Mutating a nanobody against a Methylorubrum endonuclease

The target was an endonuclease from Methylorubrum, or possibly one domain of it: MICAVYLLAHKRDGTLYLGVTKDLSRRIWEHKTKAAPGFSARYAVDRLVWYEVYDRIDEAIAPEKALKKWRRAWKVALIEAMNPDWSDLYERLNA

The starting nanobody, numbered sequentially rather than by an antibody scheme: QVQLQESGGGLVQAGDSLRLSCAASGRTLAISIMGWFRQAPGKEREFVAGIHWIGGSTHYADFVKGRFTISRDNVKNTVYLQMNSLKPEDTAVYYCAAKLYGVRGSVTEGYAYWGQGTQVTVSS

A model of the two together, with the target as the first chain:
């Protein structure tokens, strides 16, 4: 299991969703299958474009709150530093 | 590409302090965690301390016991290791390392970029 703060996108440079989870693979699967109700399901935001790993979930709270306050342009720069093609990183989680 | 350059090592006496610095350049926005490791002759390299780039969470090996403090300067893309109350057993080459976002493993694993190391020698 991977504790993570993560960003989903609908498409390249599209709508972003920020989340935090104890189990990244399961949580992204829930977004993709719409088993996770809310914003991501309503707007089909299910492409994993960025994430950061933590040992414990309580360590992810401060960075998640910090990222909520970031300007969109800064989040886009963060995504493009890791994932310039905005490819879906979900398959890499299971490799 | 990430380039790391350590500085601040040297010879000191037991009980002294040193501050190590590690300057990062290149694709610094891709850095998830900066860490310090050390390796004494004949021993395996071991994790000393790490700091997450976003949020600033810190992690320390048990042997540190509050003697060392890791910190960062986001403007300079630099991390520091403040080492207080140094002991002869702290003698080692100290390495700065960087882990990129998305690399699996604990805070002690998956570091892809490494500095050349700086020698710290603590005499009794």

All structures, and all verdicts on whether a mutation helped, hurt or preserved binding, were computed rather than measured.

The first round combined H52R in CDR2 with Y101M in CDR3, and predicted binding improved. The binder's His52 had rested against target Tyr54. Arginine kept that contact and added a hydrogen bond to the backbone of target Val53. At binder position 101, methionine retained tyrosine's contacts with target Trp50, Leu78 and Met82 and exchanged Glu52 for Ala81, while neighboring Gly102 lost a backbone hydrogen bond to target Tyr51. Either the longer hydrogen-bond donor or the more pliable nonpolar side chain could have accounted for the gain. The double mutant became the reference, the design on which further mutations were made.

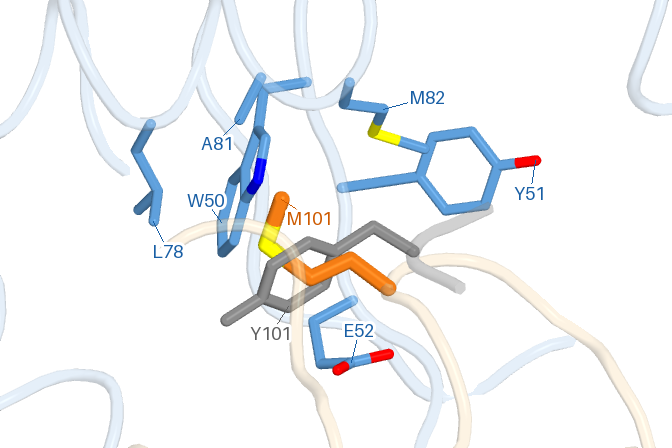
Y101M beside target Trp50, Leu78, Ala81 and Met82, with the old side chain gray, the new one orange and target residues blue. Only one of the repeated predictions is pictured each time, with dashes for its possible hydrogen bonds; some don't hold up in repeat predictions, and the text doesn't count them.

The second round tried I54L, which roughly tied with the reference on predicted affinity. The binder's Ile54 lay against a nonpolar patch formed by target Pro63, Leu67, Trp70 and Leu78. Leucine, equal in size but branched differently, engaged only Pro63 and Trp70. That partial coverage apparently sufficed, but it offered no advantage, and isoleucine stayed.

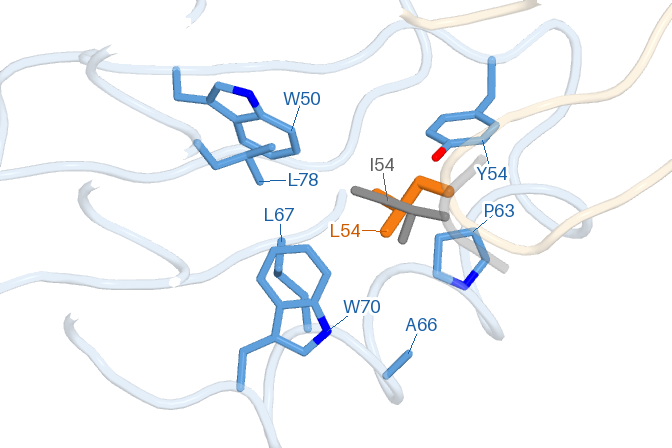
I54L among target Pro63, Leu67, Trp70 and Leu78.

With R104Q, in the third round, the binder's modelled hold on the target was essentially unchanged. Its Arg104 had leaned on target Ile2 and donated a hydrogen bond to the backbone of target Leu93. Glutamine kept only the Ile2 contact, suggesting that the bond and the positive charge contributed little. The mutation was not retained.

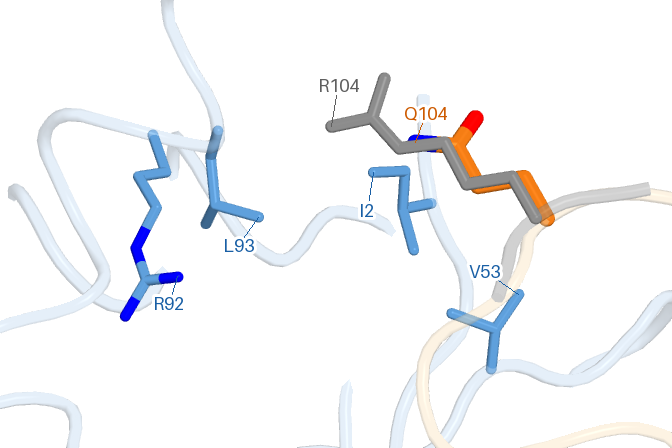
R104Q near target Ile2, Val53, Arg92 and Leu93.

The fourth round's variant, S32G, was predicted to bind better and became the reference. The binder's Ser32, in CDR1, had formed a hydrogen bond with target Glu52, which glycine only grazed. Binder Met101 also lost its contact with target Met82. These losses did not explain the improvement, although removing the side chain may have relieved crowding or let the loop settle differently.

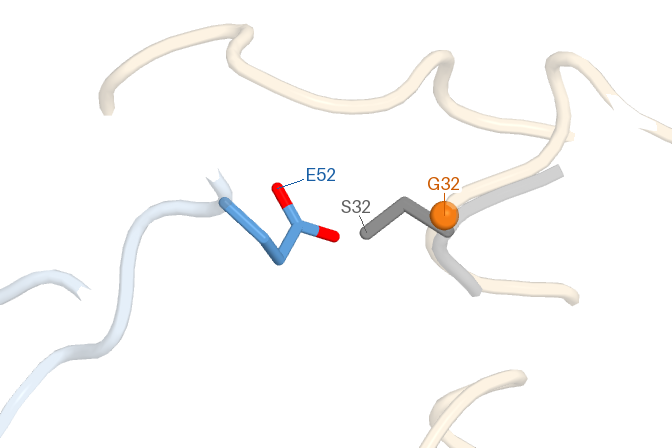
S32G beside target Glu52.

After G55L, in the fifth round, computed binding was reduced. The binder's Gly55 had scarcely reached target Pro63, whereas leucine pressed against both Pro63 and Ala66. Elsewhere, binder Arg52 gained a salt bridge to target Glu52, binder Val107 a backbone hydrogen bond to target Asp55, and binder Met101 a contact with target Met82. However, the binder's Ile54 and Met101 lost their respective contacts with target Pro63 and Leu78. The added bulk may have disturbed packing worth more than the new interactions, and glycine was kept.

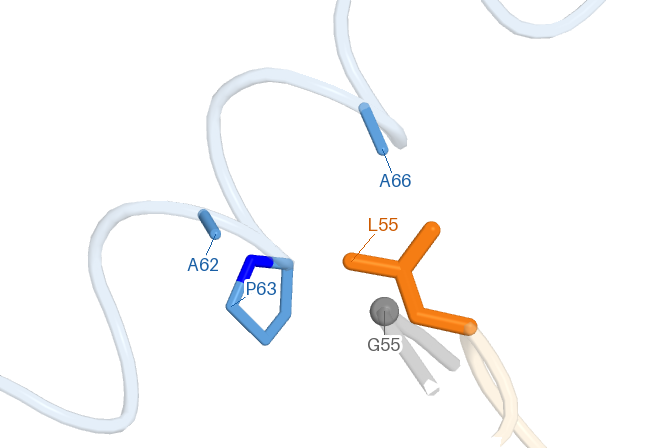
G55L beside target Ala62, Pro63 and Ala66.

In the sixth round, G102I lost heavily to the reference on predicted affinity and was discarded. In the reference, the backbone of binder Gly102 formed a hydrogen bond with Glu52, on a strand of the target. The variant could not be placed reliably, so its contacts were unknown. Glycine permits a close backbone approach and conformations that a branched residue resists, and either property could have mattered here.

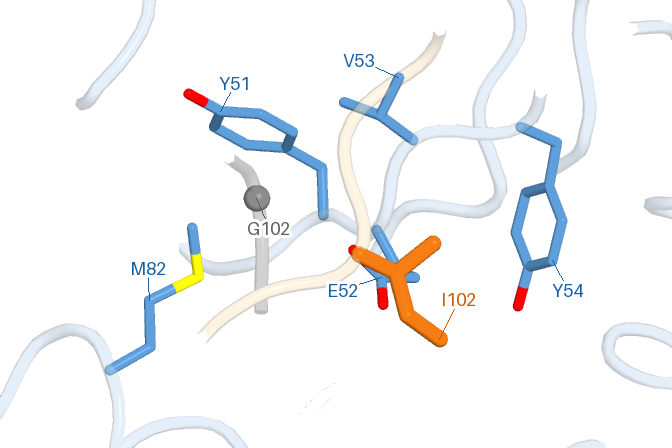
G102I laid onto the earlier design's pose, with target Tyr51, Glu52, Val53, Tyr54 and Met82.

The seventh round paired H59E with R104G, and the expected hold on the target was far weaker. The binder's His59 had sat at the edge of contact with target Glu59, so glutamate there brought two negative charges together. Glycine at binder position 104 gave up arginine's contacts with target Ile2 and Leu93 and only brushed Val53. Charge repulsion was a plausible cause, given the earlier tolerance of glutamine at 104, but glycine might also have loosened CDR3. Neither mutation was carried forward.

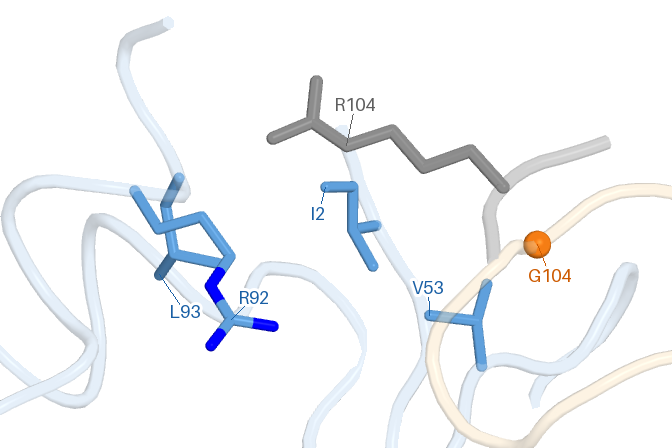
R104G with target Ile2, Val53, Arg92 and Leu93.

The R104N variant of the eighth round brought no clear gain or loss in predicted binding. Asparagine made only glancing contact with target Ile2 and Val53, lacking both arginine's packing against Ile2 and its hydrogen bond to target Leu93. This strengthened the inference that those interactions were dispensable. Arginine remained in the reference.

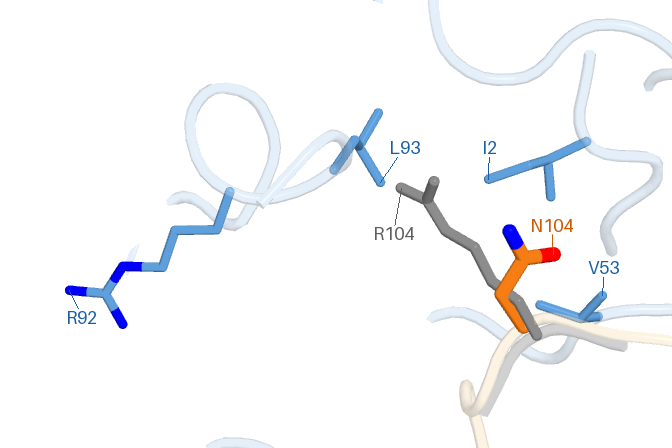
R104N near target Ile2, Val53, Arg92 and Leu93.

After A30V and G102P, made together in the ninth round, predicted binding fell sharply. Valine at binder position 30 firmed up a marginal contact with target Ala81. Proline at 102 lay against target Tyr51 and Met82 but lacked glycine's backbone bond to target Glu52. That glutamate instead engaged the binder's Arg52 and Val103, while binder Arg104 lost both its contacts. Proline has no amide hydrogen and restricts the backbone, so the result fitted a need for glycine at 102, though valine's share was not isolated. Both mutations were dropped.

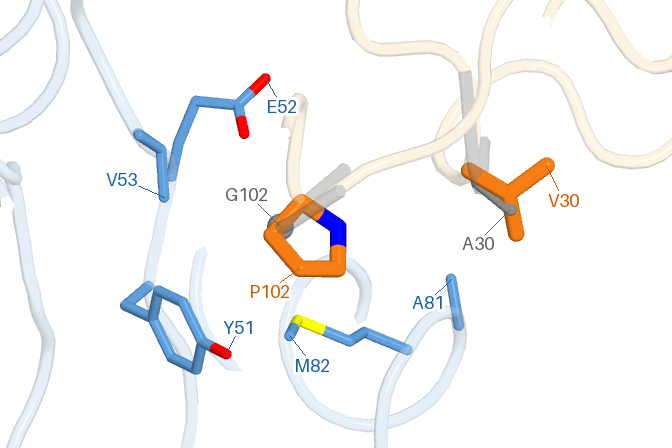
G102P and A30V with target Tyr51, Glu52, Ala81 and Met82.

The tenth round repeated I54L, now with Gly32 in the binder, and again produced a near tie on computed affinity. Both side chains reached target Trp50, Pro63 and Trp70, but only isoleucine extended to Leu67 and Leu78. The patch again seemed to accept either isomer, and the reference stood.

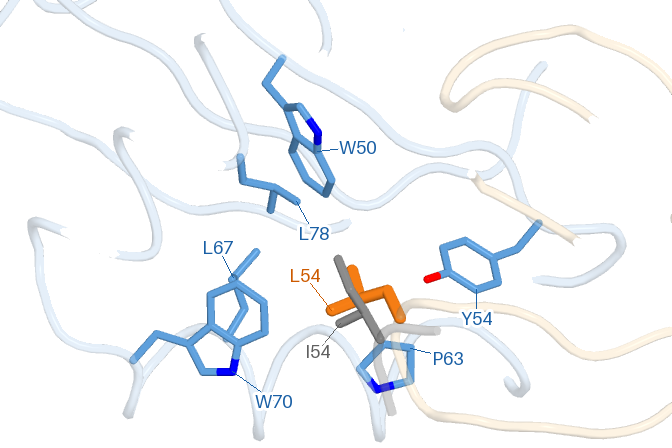
I54L among target Trp50, Pro63, Leu67, Trp70 and Leu78.

In the eleventh round, L29I left the binder's predicted hold much as it was. Its Leu29 contacted target Ala77, and isoleucine spread along that helix to Leu78 and Ala81 as well. The binder's Met101 and Arg104 also gained packing against target Met82 and Leu93, respectively. The broader contact yielded no evident benefit, and leucine was retained.

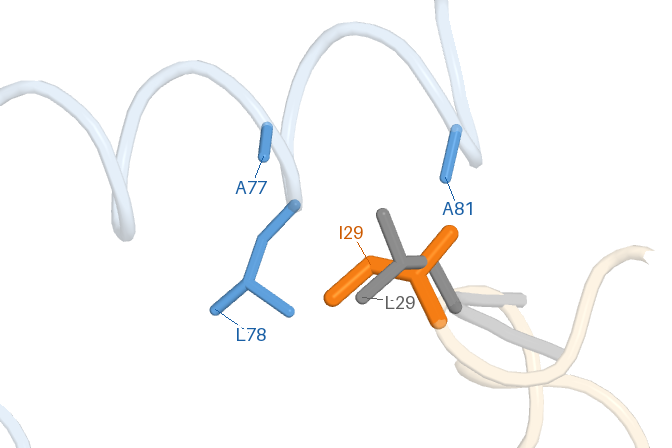
L29I beside target Ala77, Leu78 and Ala81.

The twelfth round's variant, R52I with M101L, was predicted to bind far worse and was dropped. In the reference, binder Arg52 bonded to the backbone of target Val53, lay against Tyr54 and formed a salt bridge with Glu59, while binder Met101 contacted target Trp50, Glu52 and Leu78. No dependable arrangement emerged for the variant. Isoleucine could supply neither of arginine's polar interactions, a plausible reason for the loss, but leucine at 101 might also have fitted poorly.

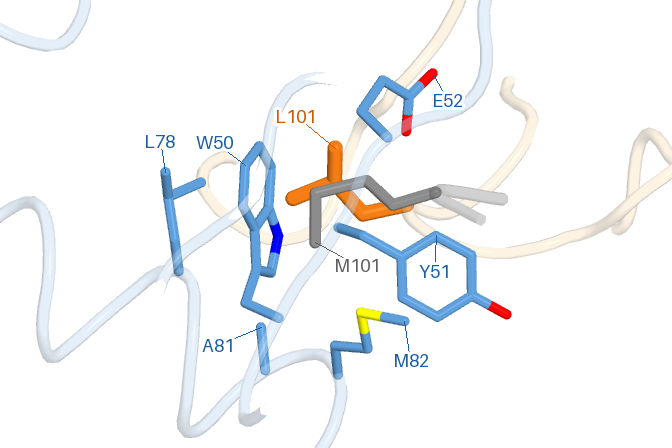
M101L with target Trp50, Glu52, Leu78 and Met82.

After S106L, in the thirteenth round, modelled binding was about the same. Serine and leucine at this CDR3 position both only skimmed target Asp55, so the larger side chain apparently found no nonpolar surface to cover. Serine stayed.

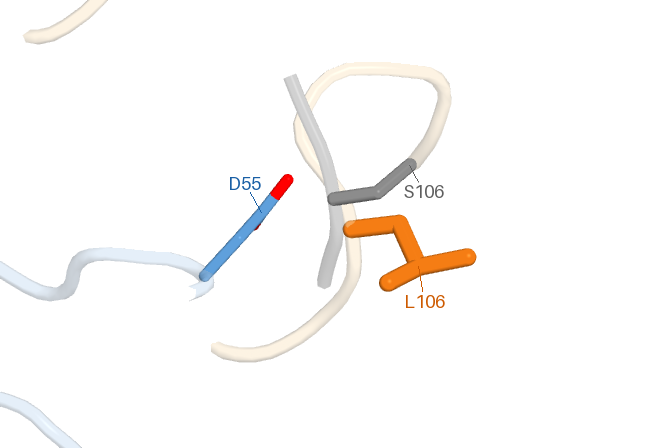
S106L beside target Asp55.

In the fourteenth round, G32Y fell far behind the reference on predicted affinity. The binder's Gly32 had lightly touched target Glu52. Tyrosine made no consistent target contact, and the nanobody adopted a different pose. Together with the advantage of glycine over serine, this suggested that the original binding arrangement left little room at position 32. Glycine was kept.

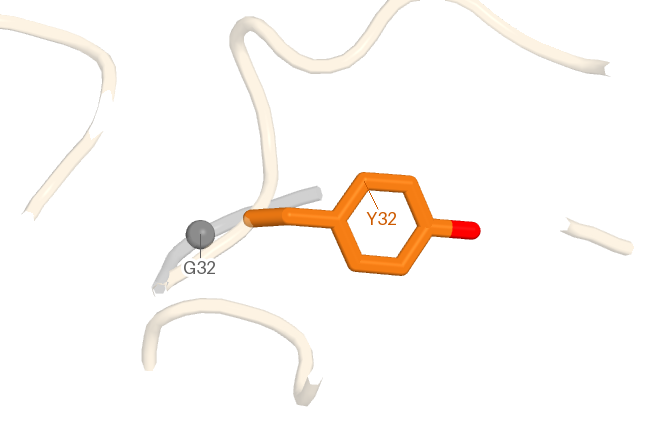
G32Y with the old binder laid onto the new pose and no target residue close enough to draw.

The fifteenth round joined L29G to M101L, and the computed hold on the target was much weaker. Glycine at binder position 29 lost the packing against target Ala77 and only grazed Ala81. Leucine at 101 kept target Trp50 and Glu52 but traded Leu78 for Met82, and binder Arg52 gained a salt bridge to target Glu52. Poorer coverage of target Ala77 and Leu78 may have been responsible. M101L had now appeared in two large losses, but never alone, so its own effect remained unresolved. Neither mutation was kept.

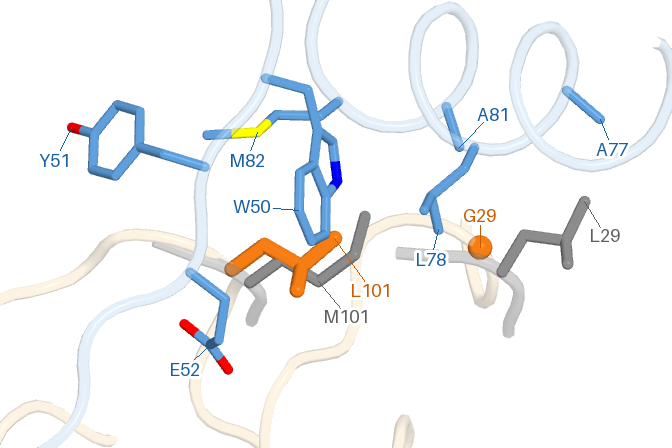
M101L and L29G with target Trp50, Glu52, Ala77, Leu78, Ala81 and Met82.

The W53M variant of the sixteenth round was predicted to bind better and became the reference. Neither tryptophan nor methionine at this CDR2 position made a persistent contact with the target, so the contacts offered no explanation. An indirect effect on the flanking binder residues, Arg52 and Ile54, was one possibility.

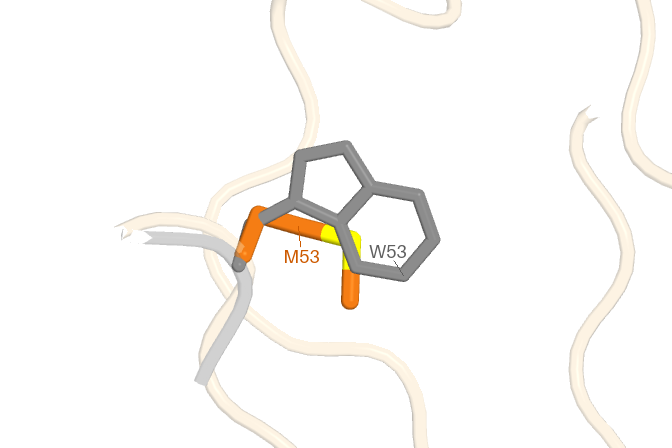
W53M, with no target residue close enough to draw.

The best design overall carried S32G, H52R, W53M and Y101M. It was predicted to bind far better than the starting nanobody, and its interface was modelled with confidence.

Its sequence was: QVQLQESGGGLVQAGDSLRLSCAASGRTLAIGIMGWFRQAPGKEREFVAGIRMIGGSTHYADFVKGRFTISRDNVKNTVYLQMNSLKPEDTAVYYCAAKLMGVRGSVTEGYAYWGQGTQVTVSS

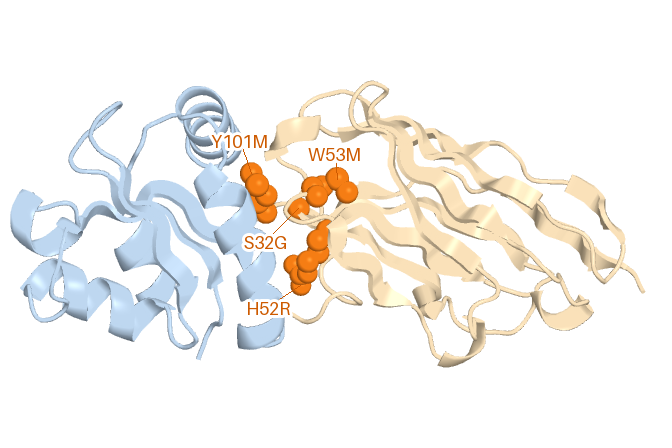
The final complex, with the target pale blue, the binder pale orange and side chains that differ from the start as orange spheres.

Against this target, the predictions favored nonpolar side chains on the helices and hydrogen bonds along the strand. In the final model, binder Leu29 and Ala30 together covered target Ala77, Leu78 and Ala81, and binder Arg27 bonded to the backbone of that same Ala81. Binder Ile54 lay on target Trp50, Pro63, Leu67 and Leu78, with binder Met101 also reaching Trp50 and Leu78. Leucine and isoleucine served about equally at binder positions 29 and 54, while methionine was the best-supported choice at 101 and arginine at 52, though neither was tested alone. That arginine engaged target Val53, Tyr54 and Glu59, and binder His59 added a hydrogen bond to the same glutamate.

The predictions also favored glycine at binder positions 32 and 102, the latter bonding through its backbone to target Glu52, and methionine over tryptophan at binder position 53. Position 104 tolerated glutamine or asparagine, and 106 tolerated leucine. The clearest thing to avoid was bulk at binder positions 32, 55 and 102, even where it added contacts. Paired mutations further cautioned against a negative charge facing target Glu59, and against giving up the binder's arginine at 52 or its nonpolar side chain at 29.